# Mutating a minibinder against a polyketide synthase thioesterase domain-containing protein

Target, from Actinomycetes: MATVSPSRLIPLVRKKNRPSCVLLPGLGGGLEPYLRLAAALGEQRNVHAFRAAGLMPEELPETSVAEMGDAAAAVLEQSGIQPELVIGWSLGGVVGWELCTRLPHRPPLVIIDSAPCPWQASEDSRVELRSSITGMLGPNPDPGTRDRVLSTVDAQLDALAEHKTSVGYDGPVLLLMCQPDEGWREEAVRGWRALAPNLRTARLGAGHYEVFDAGRLPELIDQIAEFEEAW

Starting binder, 76 residues: MSRREYLLEILREYREAIRRLYENDEDYDEDEDNEEFIELLEELIEEAEEGHDEFLVFFINLLEARREYRERRRRR

The predicted pose of the binder on its target:
């Protein structure tokens, strides 16, 4: 007997008669990093954010990036939401690409610090990510909740290790790469450029986890506004 | 400056931004669901400030509260 799970799509800002922006989450599937961005975008837009599958009781995590893209597209169809902007950070950039390739209207896509090639987390990185995410649950989390969150993170990491983005997308794409300069970021830019004929690229002054900080967010907002002028 | 304190700062900023939209933006959807959302958001922020919830648990609780609110409305 299946219980009804809460929606995969969370309305962070709801407005009448405004275009919709859809946000896709990074690892762990929480929405905390997006709250400042949602508030800023919400001056002009409806803002909806996906959460990861697998966080609630009786849910199973998605196990491939393609499955994540399929599920996101299905949720949007069921909700009647046709986003006029899709934004994804980290894992969300890769999933956002897959979602956009499934949308016939080819919305503008913003990718923040993601790569189209497989990413195999080192043993140390996996340990550190799991520790960081469980730390967000407080000192004595419910064991069921902890297990579901960790299973979801593990499924996401396994999905990224196996996923190579290979389907092109001809909608407008803004690719934003964070600091520091590293070879994988140069390789990521080349990879996306081979897949996106309508690609704009820029560098942010922020690091991967700083991009939504209050002091860094204005740069991100300015880049999105400039992109909007061009699409 | 703990991770918890940082996340609470973000949440308070979001609450204030939503409240400003609710009070001042003519395009903000003022239907019963959004009024309920604001009330639930404030209650859950207070619980988090008391040291009981973290952000991920916060969003799970918000989802559950919205579902329960809509169930009550349907029974009326």
């Amino acid at each position: 007997m299946a219980t009804v799970s809460p929606s995969r799509l969370i309305p962070l800002v709801r407005k009448k008669n405004r275009p919709s922006c859809v946000l896709l989450p990074g690892l762990g599937g929480g929405l905390e990093p997006y709250l400042r961005l949602a508030a800023a975008l919400g001056e002009q837009r409806n803002v909806h954010a996906f959460r990861a599958a697998g966080l609630m009781p009786e849910e199973l995590p998605e196990t491939s990036v393609a499955e994540m893209g399929d599920a996101a597209a299905a949720v949007l169809e069921q909700s009647g939401i046709q986003p006029e902007l899709v934004i994804g950070w980290s894992l969300g950039g890769v999933v956002g690409w897959e979602l956009c390739t499934r949308l016939p209207h080819r919305p503008p896509l913003v990718i923040i610090d993601s790569a189209p090639c497989p990413w195999q987390a080192s043993e140390d990185s996996r340990v550190e990510l799991r520790s960081s995410i469980t730390g967000m649950l407080g000192p004595n989390p419910d064991p069921g909740t902890r297990d579901r969150v960790l299973s979801t993170v593990d499924a996401q990491l396994d999905a990224l290790a196996e996923h190579k983005t290979s389907v092109g997308y001809d909608g407008p794409v803004l690719l934003l790469m964070c600091q520091p300069d590293e070879g994988w970021r140069e390789e990521a830019v080349r990879g996306w450029r081979a897949l996106a004929p309508n690609l704009r690229t820029a560098r942010l002054g922020a690091g991967h986890y700083e991009v939504f900080d209050a002091g860094r967010l204005p740069e991100l907002i300015d880049q999105i506004a400039e992109f909007e002028e061009a699409w | 400056m703990s991770r918890r304190e940082y996340l609470l700062e973000i949440l308070r900023e979001y609450r204030e931004a939503i409240r400003r939209l609710y009070e001042n933006d003519e395009d903000y959807d003022e239907d019963e669901d959004n009024e309920e959302f604001i009330e639930l958001l404030e209650e859950l922020i207070e619980e988090a400030e008391e040291g009981h919830d973290e952000f991920l648990v916060f969003f799970i609780n918000l989802l559950e509260a919205r579902r329960e609110y809509r169930e009550r409305r349907r029974r009326r």

Binder helices 1 and 3 rest on a largely hydrophobic surface that includes target L12, L35, M56 and M136, alongside charged E32 and R36. An acidic binder loop follows the target's basic stretch of R14, K15 and K16. None of these binders has been made or assayed, so structures and outcomes alike are predictions.

## 1. Mutant I60Y+L63Q

Might I60Y+L63Q make the starting design a weaker binder?

Result: No, predicted binding is in fact stronger, and both mutations are kept. In helix 3, I60 touches target M56, whereas Y60 reaches target G28, G29, G30, I133 and M136. Glycines leave backbone exposed, which may suit a flat ring. Q63 retains the leucine's contacts with target P6 and I10 but loses R51. Neither mutation can be credited alone.

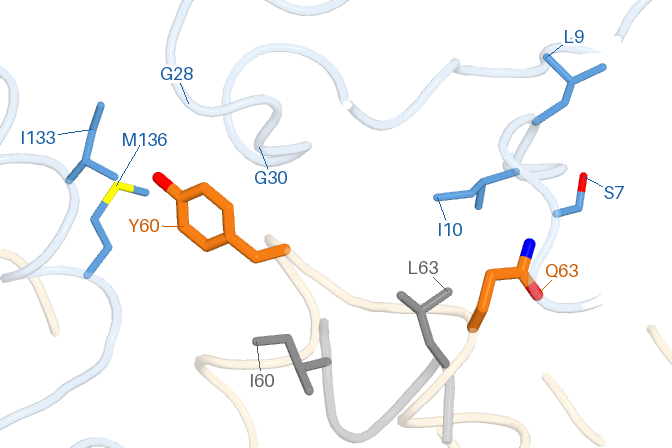
I60Y+L63Q, with the old binder overlaid on the new pose: old side chains gray, new ones orange, and target residues including I10, G28, G30, I133 and M136 blue. The close-ups each come from a single predicted structure, whose polar contacts are dashed; the discussion ignores those that don't recur across predictions.

## 2. Mutant Y14V+F59L

True or false: Y14V+F59L would boost affinity.

Result: False; predicted affinity falls below that of the best design so far. Binder Y14 lies against target L12 and L35 and hydrogen-bonds to the L12 backbone; valine keeps only the L35 contact. Binder F59 meets target L31, E32 and L35, while leucine just grazes L35. The smaller side chains probably leave this patch underfilled.

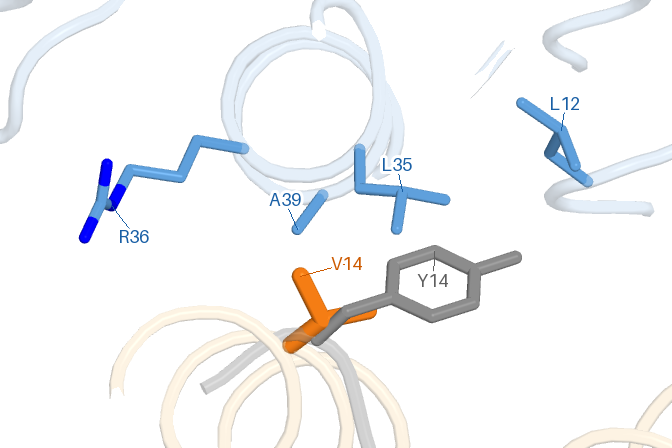
Y14V with target L12, L35, R36 and A39.

## 3. Mutant I10K+N61F

Good or bad for binding: I10K+N61F?

Result: Bad, with a large predicted loss. Binder position 10 trades hydrophobic contact with target L35 for a salt bridge and hydrogen bond to E32, bringing a positive charge close to target R36. Repulsion and lost packing may explain the drop, which comes even though binder F61 adds packing against target L55 and M56.

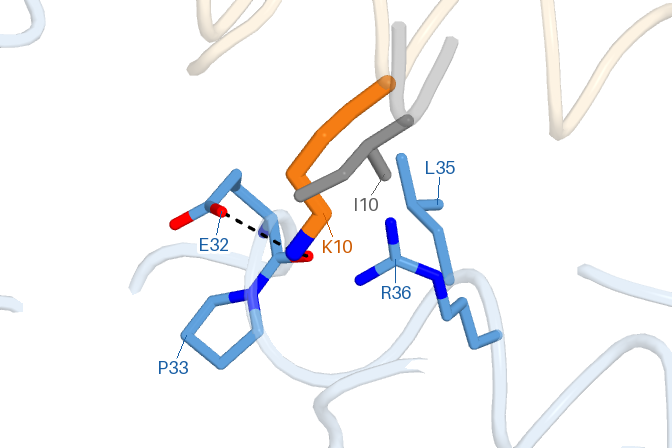
I10K with target E32, P33, L35 and R36.

## 4. Mutant E13A+L56E

Quick question: does E13A+L56E improve binding?

Result: No, it is predicted to bind worse. Alanine removes binder E13's salt bridge to target R36. Binder L56, which touches target M136, becomes a carboxylate against M136 and L137, hydrophobic residues that offer a charge little compensation for lost water. Either change could be responsible.

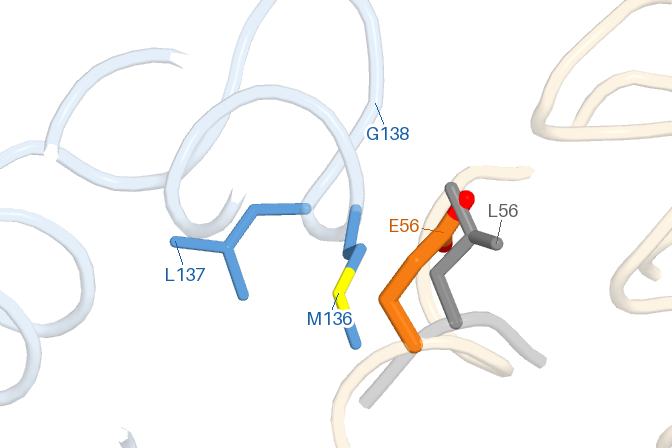
L56E with target M136, L137 and G138.

## 5. Mutant E30G+V57K

Can E30G+V57K be regarded as beneficial for engaging the target?

Result: Yes, it is predicted to be beneficial, and both mutations carry forward. Neither position touches the target steadily, before or after. Elsewhere, binder D25 switches its salt bridge from target K15 to R18, and binder I10 gains contact with target R36. Glycine may let the loop settle differently, but the contacts offer no clear explanation.

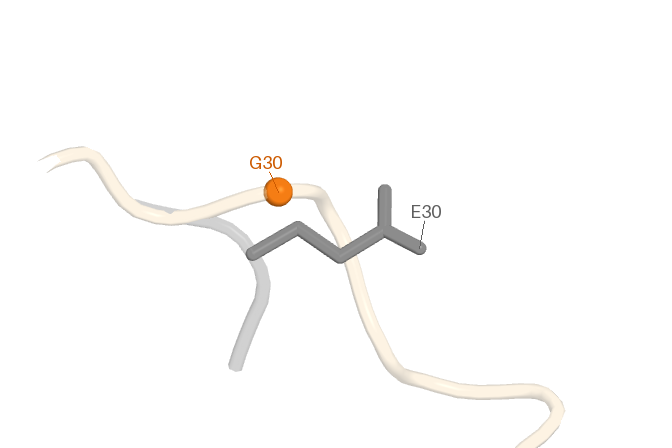
E30G, with no target residue near enough to draw.

## 6. Mutant G30F+N34L

Would G30F+N34L make this a weaker binder?

Result: Yes, it is predicted to be far weaker than the best design so far. Binder N34, in helix 2, hydrogen-bonds to the backbone and side chain of target R14, which a leucine side chain cannot do. Binder F30 finds no lasting partner and may restrict the loop, so the blame could be shared.

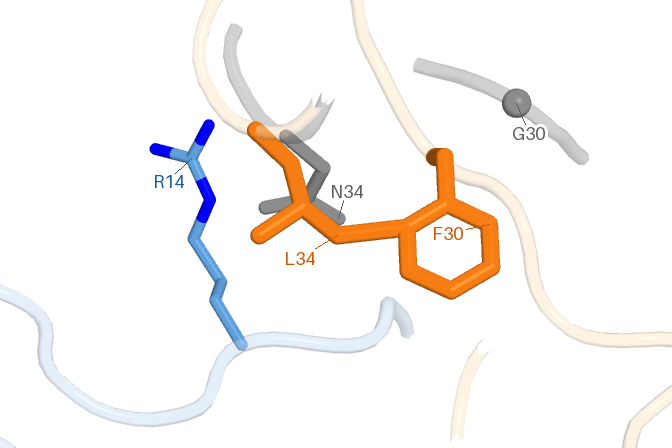
G30F+N34L with target R14.

## 7. Mutant Y22G+D25N

True or false: Y22G+D25N would raise affinity.

Result: False; computed affinity drops sharply. Glycine removes binder Y22's hydrogen bond to the target R14 backbone and may loosen helix 1. Binder N25 hydrogen-bonds to target K15 and the E43 backbone, but lacks the aspartate's salt bridge to R18. Binder D29 also loses its salt bridge to target K16, suggesting wider disruption along the basic stretch.

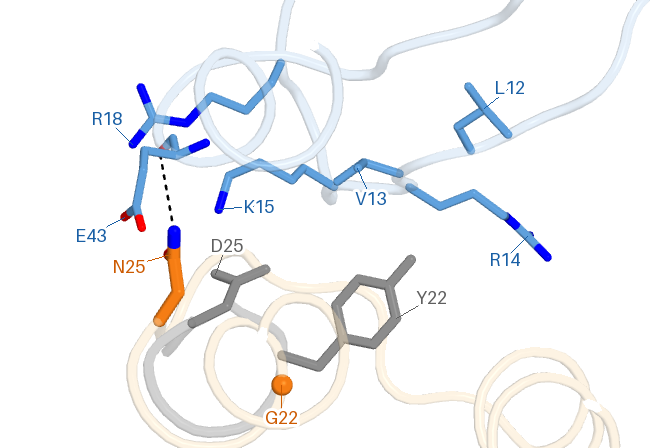
Y22G+D25N with target residues including R14, K15, R18 and E43.

## 8. Mutant L7E+D25P

Good or bad for binding: L7E+D25P?

Result: Bad, by a wide predicted margin. Binder L7 rests against target E32 and M136; glutamate only brushes M136 and may be repelled by E32. Proline at binder position 25 gives up contact with target K15 and the salt bridge to R18, so separate parts of the interface suffer together.

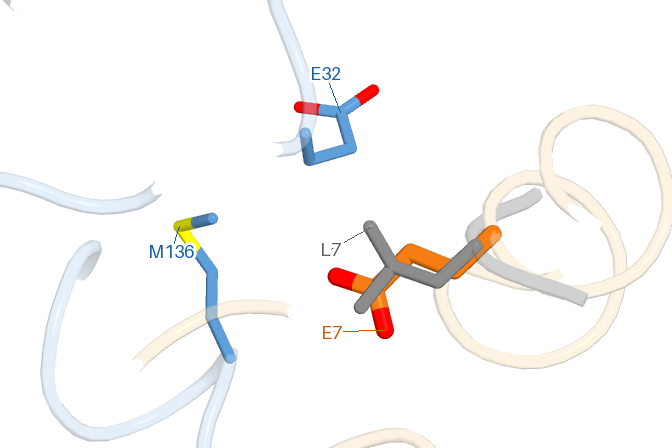
L7E with target E32 and M136.

## 9. Mutant Y6Q+L21W

Quick question: does Y6Q+L21W make the design bind better?

Result: No, predicted binding stays about the same, and the mutant is not kept. Binder Q6 loses the tyrosine's contact with target E32. Binder W21 covers target V13, A39, G42 and E43, as leucine does, and adds K15, while neighboring binder Y22 loses its hydrogen bond. Gains and losses may cancel.

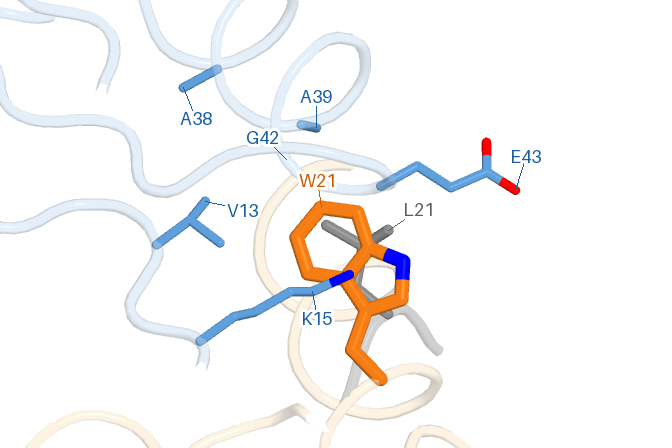
L21W with target V13, K15, A38, A39, G42 and E43.

## 10. Mutant L7I+Y14E

Can L7I+Y14E be considered helpful for binding?

Result: No, it is predicted to be highly detrimental. The mutant cannot be placed reliably on the target, so its contacts are unknown. A plausible cause is replacing binder Y14's ring with a charge beside target L12 and L35, though the branching of I7 might also disturb packing against target E32 and M136.

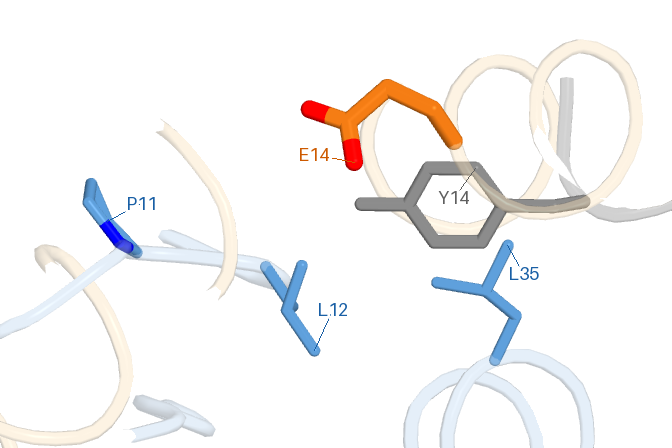
Y14E overlaid on the earlier design's pose, with target P11, L12 and L35.

## 11. Mutant N34L+L56V

Might N34L+L56V weaken binding?

Result: Yes, modelled binding is far weaker. Binder V56 touches target L137, as L56 does in the best design so far, but binder L34 loses the asparagine's hold on target R14. Both mutants containing N34L fare very poorly, which casts suspicion on it, although it is never tried alone.

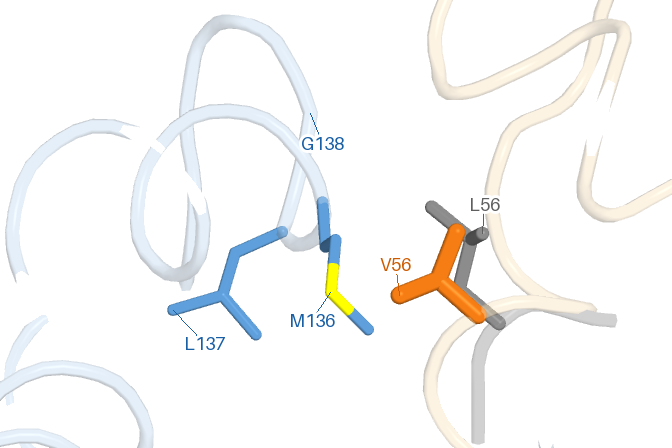
L56V with target M136, L137 and G138.

## 12. Mutant I10Y+L62M

True or false: I10Y+L62M would increase affinity.

Result: False; predicted affinity stays about level, and neither mutation is kept. Binder Y10 preserves packing against target L35 and R36 and adds hydrogen bonds to the E32 and L35 backbone. Binder M62 keeps target I10 and also reaches L31. Unlike lysine, a large neutral residue seems acceptable at binder position 10, but the extra contacts bring no evident gain.

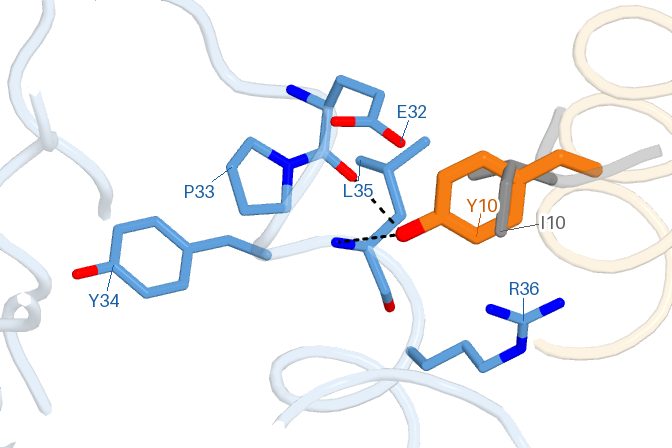
I10Y with target E32, P33, Y34, L35 and R36.

## 13. Mutant E13Q+L21G

Good or bad for binding: E13Q+L21G?

Result: Neither, as predicted binding hardly changes; the best design so far stands. Binder Q13 replaces the salt bridge to target R36 with a hydrogen bond, which may suffice. Binder G21 abandons the leucine's packing against target V13, A39, G42 and E43, suggesting that this packing is dispensable.

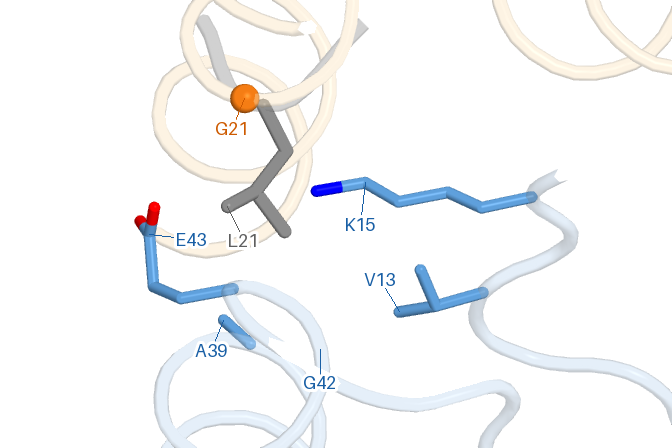
L21G with target V13, K15, A39, G42 and E43.

## 14. Mutant R3Y+I18L

Quick question: does R3Y+I18L strengthen binding?

Result: No, computed binding is about the same, so the mutant is set aside. Binder Y3 leans on target M136, as arginine does. Binder L18 makes fuller contact with target V13 than isoleucine, while binder I10 slips away from target R36. These modest shifts fit a level outcome.

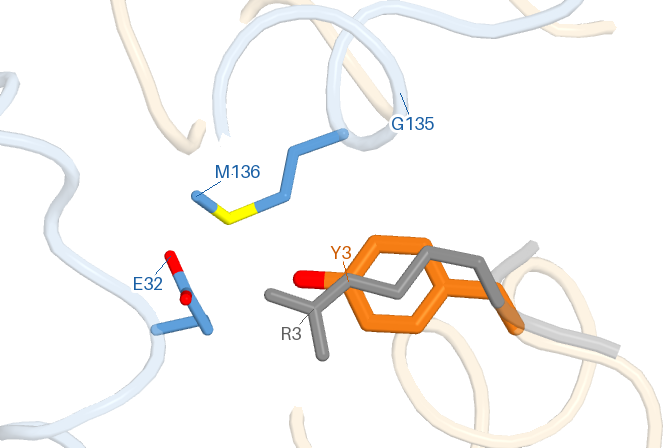
R3Y with target E32, G135 and M136.

## 15. Mutant D27W+D31A

Can D27W+D31A be regarded as beneficial?

Result: No, it is predicted to be detrimental. Alanine removes binder D31's salt bridge to target R14, and binder W27, like the aspartate before it, only skims target K16. The loop sheds negative charge, probably reducing its attraction to the basic stretch.

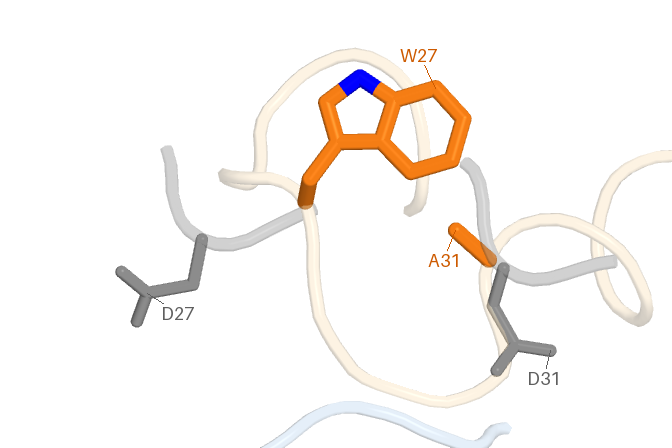
D27W+D31A, with the old binder overlaid on the new pose and no target residue near enough to draw.

## 16. Mutant L21I+E54N

Would L21I+E54N give a weaker binder?

Result: No, predicted binding is stronger, and both mutations are kept. Binder I21 touches target A39 and G42 but no longer V13 or E43, and binder position 54 has no stable contact either way. Binder D25 regains its salt bridge to target K15, while binder N34 loses a hydrogen bond to target R14. These contacts do not clearly account for the gain.

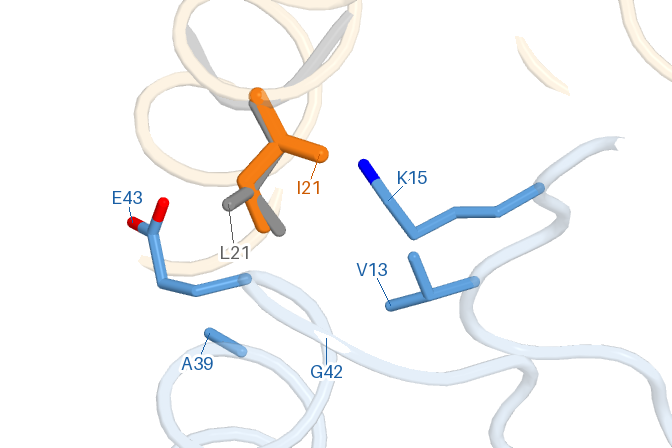
L21I with target V13, K15, A39, G42 and E43.

## The final design

The overall best design carries L21I+E30G+E54N+V57K+I60Y+L63Q. It is predicted to bind far better than the start, with a confidently modelled interface.

Final sequence: MSRREYLLEILREYREAIRRIYENDEDYDGDEDNEEFIELLEELIEEAEEGHDNFLKFFYNLQEARREYRERRRRR

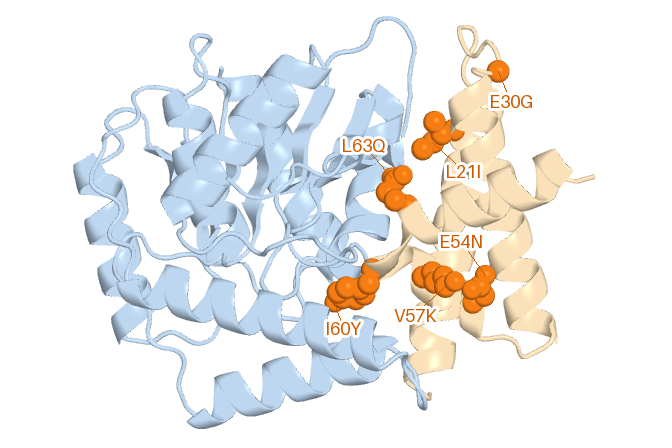
The final complex, with the target pale blue, the binder pale orange and side chains that differ from the start as orange spheres.

## What this target wants

Because mutations come in pairs, the preferences of single positions are inferences. On the hydrophobic surface, the predictions favor aromatic binder residues: Y14 against target L12 and L35, F59 against target E32 and L35, and Y60, which ends up against target G30, L137 and V149. They also favor leucine at binder position 7 and an uncharged residue that covers target L35 at binder position 10.

Along the target's basic stretch, the predictions favor acidic and hydrogen-bonding partners: binder D25 near target K15 or R18, and binder Y22, D31 and N34 around target R14. Glutamate or glutamine at binder position 13 can serve target R36. Binder position 21 tolerates very different sizes, with isoleucine in the best design.

The predictions argue against placing charges at binder positions 7, 10, 14 or 56, shrinking the interface aromatics, putting leucine at position 34, and removing the loop aspartates that form salt bridges with the target.